A binder for this site has to cover the exposed face of a small β-sheet, where aromatic and aliphatic side chains lie among polar groups and a border rich in arginine and lysine. Burying the nonpolar surface releases water, but any polar group buried with it needs a new partner. The target is the large ribosomal subunit protein uL18 from Dictyoglomus turgidum, and the binder is an 88-residue miniprotein. All structures and binding effects described here come from computation, and none has been measured in a laboratory.

Target sequence: MIIKRSRKELRRIRHLRIRKKITGTPERPRLAVYKSLRYIYAQIIDDTKGHTLVAASSLEKELRSQLKSTKNIEAAKLVGEVIAKRALEKGIKRVVFDRGGFLYHGKVKALADSARAAGLEF

Starting binder sequence: EEIPLLEVEPDAEDDIIEFFREINGGEVEETVLELEGYKFLILRAKDSIPFILISKDGKYYLHSLPYSIKSREEAERYARKIIEQLRQ

Modelled complex:
């Protein structure tokens, strides 16, 4: 019997492989990205405590109100800019980027480029 | 110290549940906790940081629950910290 894996399951498997190589610390927490058909979510995580230090998402009221679409490149850029600014306000300057098992192009790349332009180092 | 709470629209609950299901691709466990007039909806999936949706009086907030929190007792203690912050 052959079991076919869904796109979501394959992404999750890729993300588990990434997580073996990438861990967030207090000195360099992990910037993690998730996206769905409708929304983009980013968080900065201290993996030593399992805590999210900063988050931003096209789900939140503040960002949703600024966007025509919550899922396009423009949304990804805004989420990246906002999470970077929030991180810097809390003294977080350096992160390790976790692409969440997604390919590094399109929305993921746009988010990362926007976060760097706003001052995060990675 | 400060818990990062993202304010979301009142109608976002279904959107958040759908988002969490999409990014995890598997079975999602939902748990409801009510404390001091606040409703907490906790979303868990295997190998993922849980989400927690907090609501009271038409105000809704999204947060990522620390993944070290395992028991109902630990979740209740954390929920009380969230309430304390929201009351400030």
């Amino acid at each position: 019997m052959i079991i076919k894996r869904s796109r979501k399951e394959l992404r999750r498997i890729r993300h588990l492989r990434i997580r073996k190589k990438i861990t967030g610390t207090p000195e360099r927490p992990r910037l993690a990205v998730y996206k769905s058909l409708r929304y983009i979510y980013a968080q900065i995580i201290d993996d030593t405590k399992g805590h999210t230090l900063v988050a931003a998402s096209s789900l939140e009221k503040e960002l949703r109100s600024q966007l025509k679409s919550t899922k396009n490149i423009e949304a990804a850029k805004l989420v990246g800019e906002v999470i970077a600014k929030r991180a810097l306000e809390k003294g977080i300057k350096r992160v390790v980027f976790d692409r969440g098992g997604f390919l590094y192009h399109g929305k993921v790349k746009a988010l990362a480029d926007s976060a760097r332009a706003a001052g995060l180092e990675f | 110290e400060e818990i990062p709470l993202l304010e979301v629209e009142p109608d976002a609950e279904d959107d958040i549940i759908e988002f969490f299901r999409e990014i995890n691709g598997g079975e999602v466990e939902e748990t409801v906790l009510e404390l001091e007039g606040y409703k907490f909806l906790i979303l868990r999936a295997k190998d993922s940081i849980p989400f927690i949706l907090i609501s009271k009086d038409g105000k809704y907030y999204l947060h990522s629950l620390p993944y070290s929190i395992k028991s109902r007792e630990e979740a209740e203690r954390y929920a009380r910290k969230i309430i304390e912050q929201l009351r400030q």

Each round makes one or more replacements in the running best and is judged against it. Round 1 makes S64L in the binder's fourth strand, and the modelled interaction gets stronger. The serine donates or accepts hydrogen bonds with target Y41 and Q43. Leucine gives up those side-chain bonds and packs against target Y34 and Y41, while its backbone hydrogen-bonds to Y41. Covering the tyrosine rings with a nonpolar group is probably worth more than the hydroxyl's bonds, which must compete with water. S64L is carried forward.

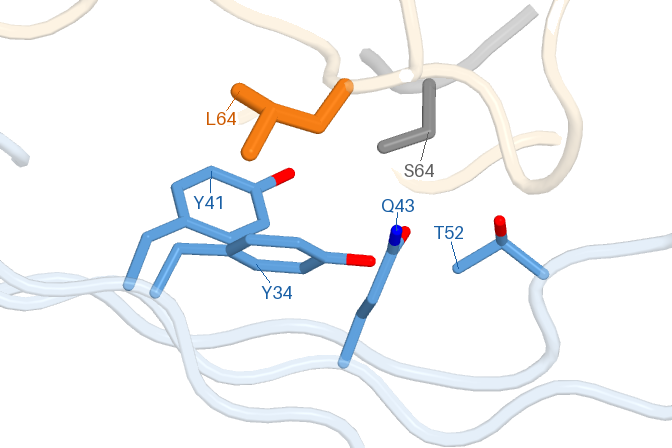
S64L beside target Y34, Y41, Q43 and T52, with the old side chain gray, the new one orange and the target's residues blue. Only one of the repeated predictions is pictured each time, with dashes for its possible hydrogen bonds; a bond that most other predictions lack is treated as absent in the text.

Round 2 combines E7H and L62Y, and the result is a much poorer predicted binder. In a binder loop, E7 packs against target K61 and forms a salt bridge with it; histidine retains only the bond between their backbones. On the fourth strand, Y62 keeps the leucine's contacts with target Y41 and L59 and adds a hydrogen bond to S57. The lost charge pair or the bulkier ring could be responsible. Neither replacement is kept.

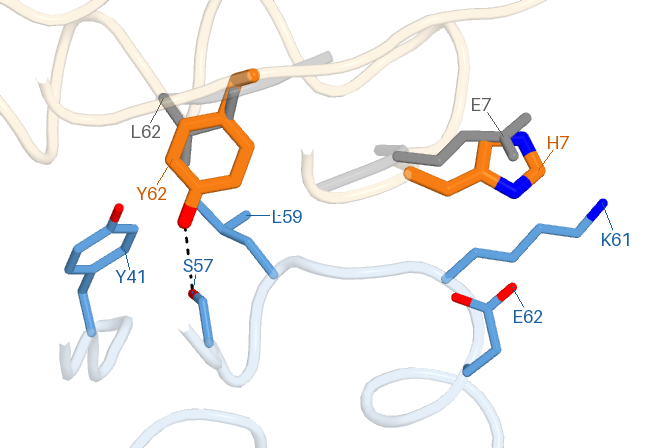
L62Y and E7H with target Y41, S57, L59, K61 and E62.

L6N and E22N, made together in round 3, are predicted to be strongly deleterious. Binder L6 reaches from a loop onto target Y41, A55, A56, S57 and E60, while E22, in the first helix, touches target S36 and hydrogen-bonds to the backbone of L37. The variant cannot be placed reliably on the target, so its new contacts are unknown. Both replacements are dropped.

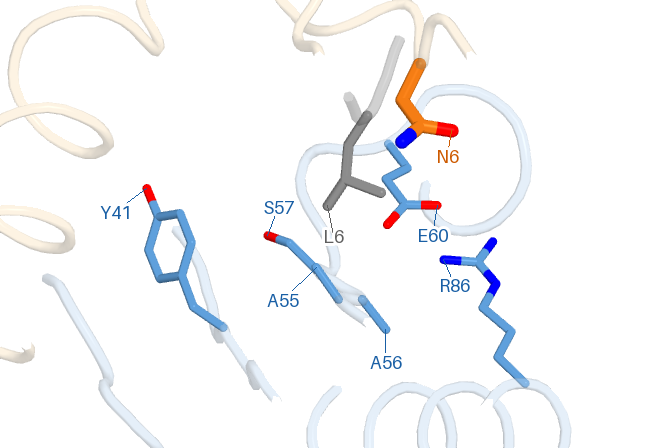
L6N with target Y41, A55, A56, S57, E60 and R86.

In round 4, L6S alone is predicted to be very harmful, and again the model finds no trustworthy binding arrangement. A small polar side chain presumably cannot cover the patch around target A55 and A56 as leucine does. The asparagine of round 3 fits the same explanation, although E22N may have contributed there. L6 stays.

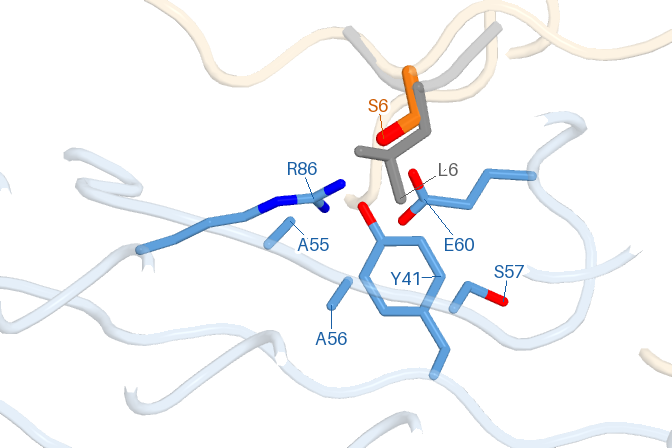
L6S, laid onto the earlier design's pose, with target Y41, A55, A56, S57, E60 and R86.

Round 5 pairs E1H with F19M and yields a better predicted binder. At the binder's N-terminus, histidine keeps the glutamate's contact with target H51 and adds a hydrogen bond to the backbone of T52. In the first helix, methionine keeps the phenylalanine's contacts with target Y34, K35, S36, Y39 and I40, but leaves Y41 and L59. A flexible chain may fit this uneven surface more easily than a rigid ring, or the new hydrogen bond may supply the gain. The two cannot be separated, and both join S64L in the running best.

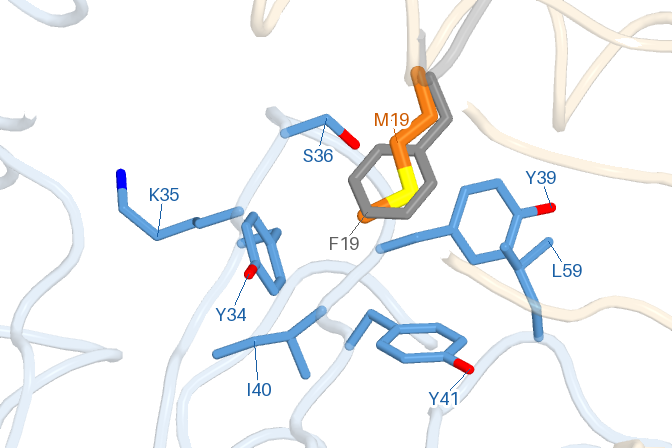
F19M among target Y34, K35, S36, Y39, I40, Y41 and L59.

With D15E and F20V in round 6, both in the first helix, the modelled interaction gets much weaker. Binder D15 forms salt bridges with target R38 and R64 and both packs against and hydrogen-bonds to Y39. Glutamate retains the R38 bridge and the packing only. Position 20 makes no lasting target contact as either residue, yet neighbouring M19 loses target Y34 and I40, so the smaller valine may alter how the helix is supported. The pair is discarded.

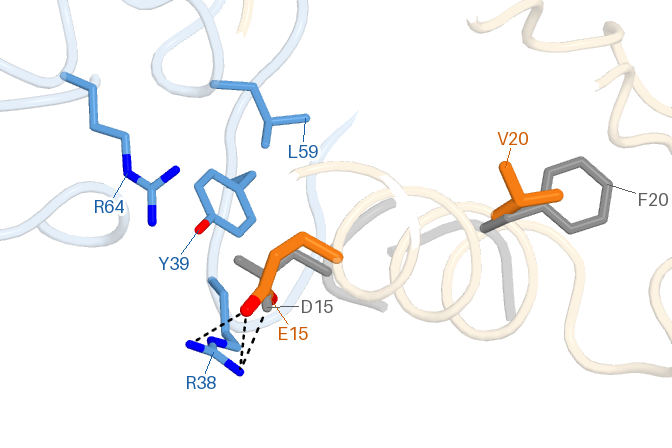
D15E and F20V with target R38, Y39, L59 and R64.

Round 7 introduces E9S and E18D, which together are predicted to be neutral. Binder E9 rests against target K61, whereas serine only grazes K61 and R64. In the helix, shortening E18 to aspartate removes its salt bridge with target R38. These contacts appear dispensable, perhaps because they are exposed to water and because E7 and D15 already engage K61 and R38. The running best is unchanged.

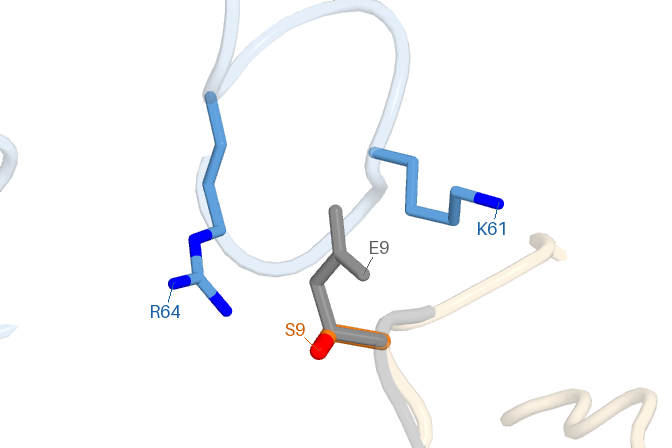
E9S near target K61 and R64.

E30P and A45L in round 8 give a far poorer predicted binder. Position 30 lies in the binder's first strand and position 45 in a loop, and neither holds a contact with the target before or after. Elsewhere, binder L6 loses target Y41 and S57, and M19 exchanges Y39 for Y41. An effect transmitted through the binder's fold is plausible. Neither replacement is retained.

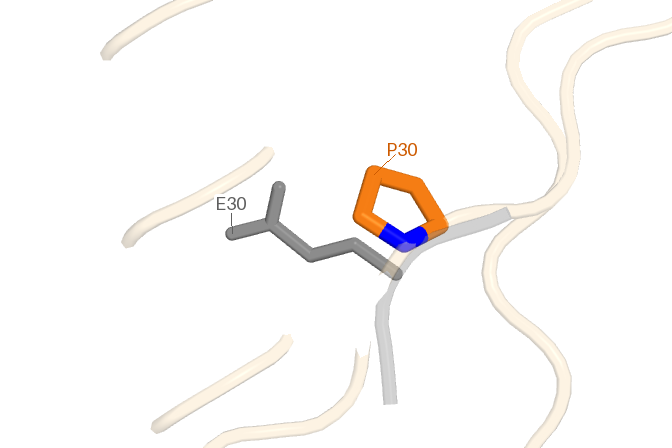
E30P, with no target residue close enough to be drawn.

Round 9 makes E30P by itself, and it is predicted to be harmful, though less so than the pair. The position remains off the interface, but binder D15 loses its bridge to target R64 and L62 loses target L59. Proline lacks an amide hydrogen and restricts the backbone, so it may distort the strand. The comparison suggests that A45L adds a cost of its own in round 8. E30 is kept.

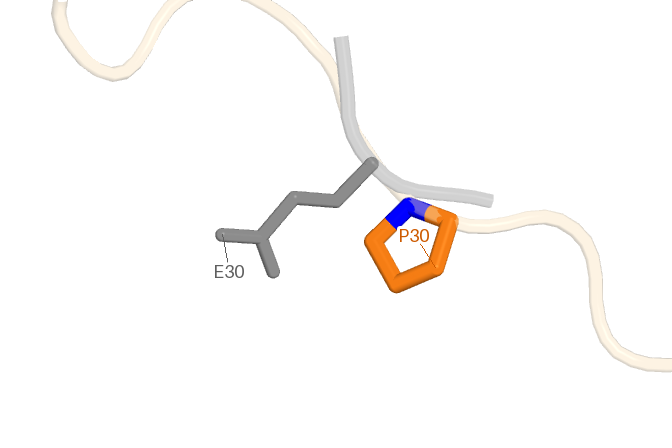
E30P as a single replacement, with no target residue near enough to show.

Round 10 brings E7P and L64H, a combination predicted to be strongly deleterious. Proline keeps the backbone bond to target K61 but, like the earlier histidine, loses the packing and salt bridge. Binder H64 hydrogen-bonds to target Y41 and packs against Y41 and T52, leaving Y34. The whole binder shifts, and its H1 and P4 lose contacts with target H51, T52 and V54. The result fits a preference for a nonpolar residue at 64, but E7P could equally be the cause. Both are rejected.

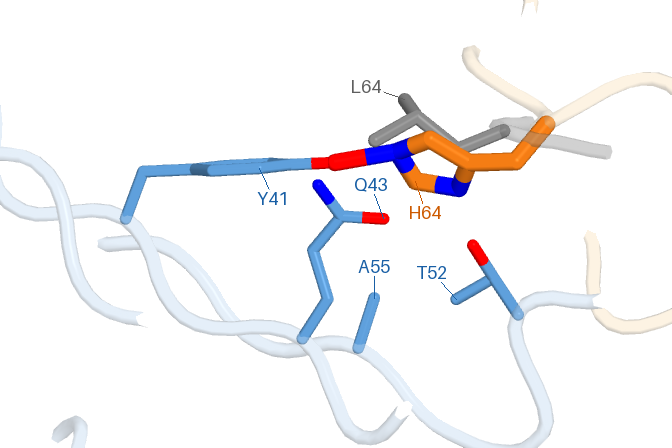
L64H with target Y41, Q43, T52 and A55, the old binder laid onto the new pose.

After N24A and P66L in round 11, the modelled interaction is much weaker. Binder N24, in the first helix, makes a backbone hydrogen bond to target R12, which alanine hardly reaches. In the loop after the fourth strand, L66 keeps the proline's contacts with target I45, G50 and H51 and adds T52. Proline's rigidity may matter more than that extra contact, or the change at 24 may disturb the helix, since binder M19 loses target Y34 and I40. The pair is set aside.

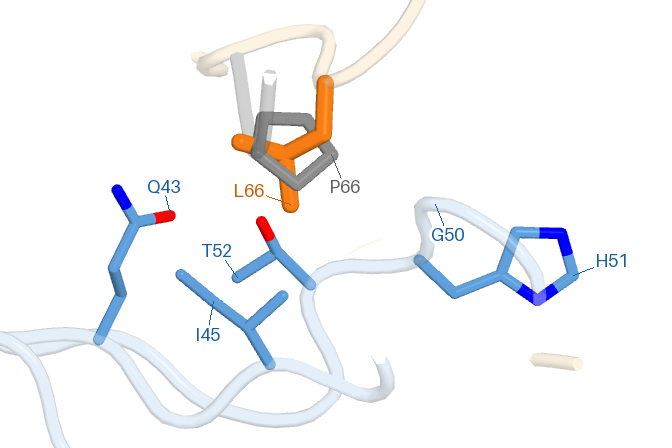
P66L with target Q43, I45, G50, H51 and T52.

Round 12 makes D15E alone, and it is predicted to be harmless. The longer acid keeps the packing and hydrogen bond with target Y39 and the bridge to R64, while losing the bridge to R38. Either acid seems to suit this basic corner. The large loss in round 6 therefore points to F20V, alone or in combination with D15E. With no gain, D15 remains.

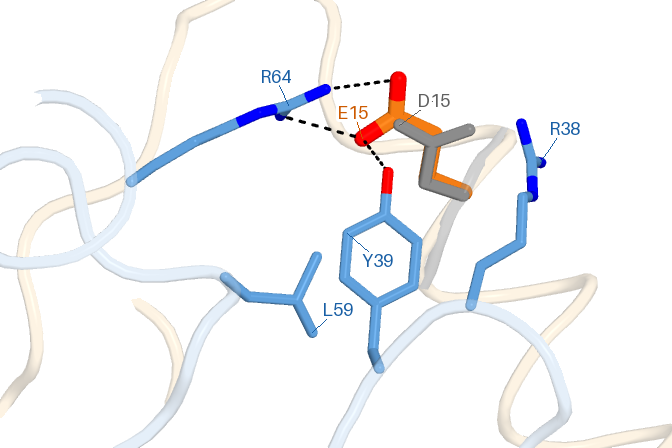
D15E with target R38, Y39, L59 and R64.

I49L and P66K, in round 13, are predicted to be very harmful. In the running best, binder loop residue I49 lies against target Y34, and P66 against I45, G50 and H51. No dependable complex emerges for the variant. Lysine puts a flexible, charged chain where a compact nonpolar ring sat, and leucine changes the branching next to Y34; either could spoil the fit. Neither is carried forward.

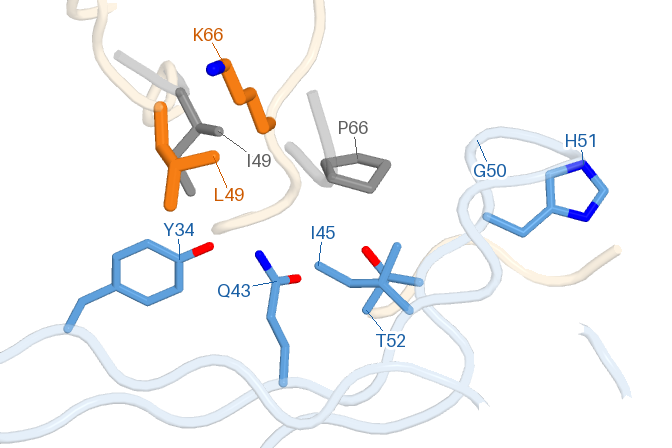
P66K and I49L, laid onto the earlier design's pose, with target Y34, Q43, I45, G50, H51 and T52.

Round 14 makes I54V in the binder's third strand, with a neutral predicted effect. Neither residue engages the target. Both are β-branched and well suited to strands, which may be why the loss of a methyl group is tolerated. The running best keeps I54.

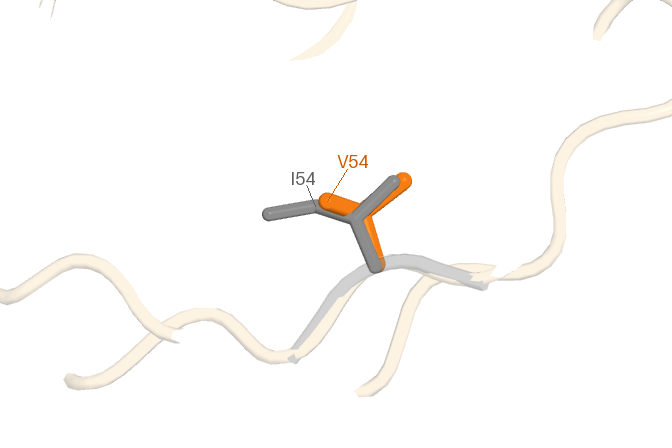
I54V, with no target residue close enough to be drawn.

D11G in round 15 leaves the modelled interaction about as strong as before. This binder loop residue forms a bridge to target R64 in the starting design, but has no stable contact in the running best, and glycine makes none either. There is apparently little to lose here. The replacement is not adopted.

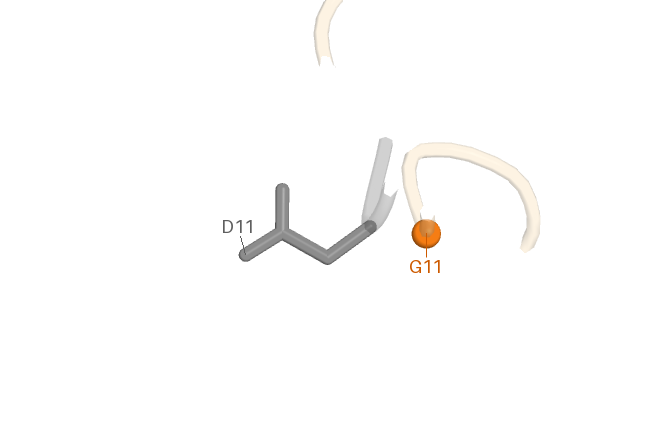
D11G, with no target residue within drawing range.

Round 16 makes E13D in the first helix, and the variant is a much poorer predicted binder. Neither acid has a lasting target contact, so local contacts do not explain the result. Aspartate is less favorable in a helix than glutamate and might reposition nearby segments: binder L6 loses target Y41 and S57, and D15 loses R64. E13 stays.

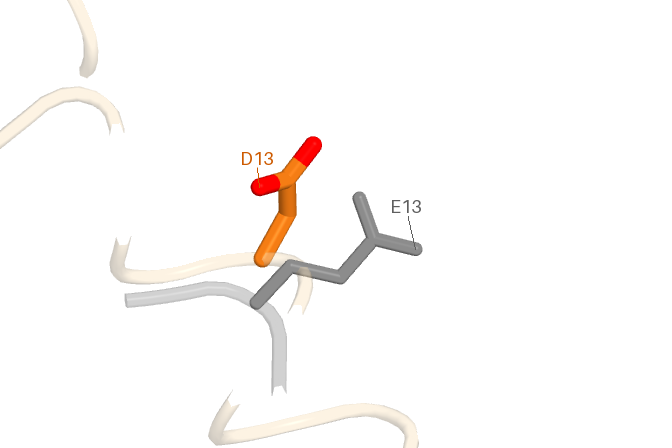
E13D, with no target residue near enough to be drawn.

Round 17 combines N24Q and P66H, which are predicted to be strongly deleterious. Glutamine loses the backbone bond to target R12 and only brushes K8. Histidine keeps the proline's contacts with target I45, G50 and H51 and adds a hydrogen bond to the G50 backbone, but adjacent binder L65 loses its backbone bond to target Q43. Proline may be holding this loop in shape, although it is never replaced on its own. Both replacements are dropped.

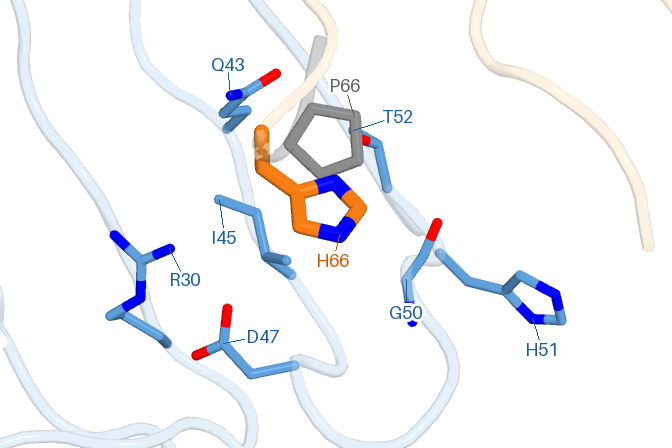
P66H with target R30, Q43, I45, D47, G50, H51 and T52.

The best design overall comes from round 5 and carries E1H, F19M and S64L. It is a far better predicted binder than the starting design, and its interface is modelled with confidence.

Final binder sequence: HEIPLLEVEPDAEDDIIEMFREINGGEVEETVLELEGYKFLILRAKDSIPFILISKDGKYYLHLLPYSIKSREEAERYARKIIEQLRQ

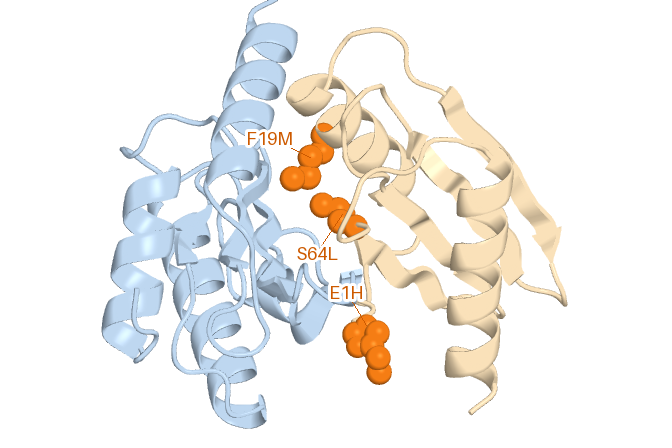
The final complex, with the target pale blue, the binder pale orange and the side chains that differ from the start as orange spheres.

Against this target, the predictions favor nonpolar side chains over the sheet face. The clearest cases are leucine at binder position 6, on the patch around target A55 and A56, and leucine at 64, against target Y34 and Y41. Binder I49 and L62 extend that cover, and M19 beside target Y34 and Y39 is favored jointly with H1 near target H51 and T52. At the basic border, either acid serves at binder position 15, while E9 and E18 appear less important. Keeping E7 against target K61, N24 near R12 and P66 against I45, G50 and H51 is also favored, though the evidence comes only from paired replacements.

The predictions argue against small polar residues at binder positions 6 and 64, and against changes likely to disturb the supporting fold, including proline at 30, aspartate at 13 and probably valine at 20 and leucine at 45. They favor a binder that keeps its shape and covers the nonpolar patches over one that simply adds hydrogen bonds.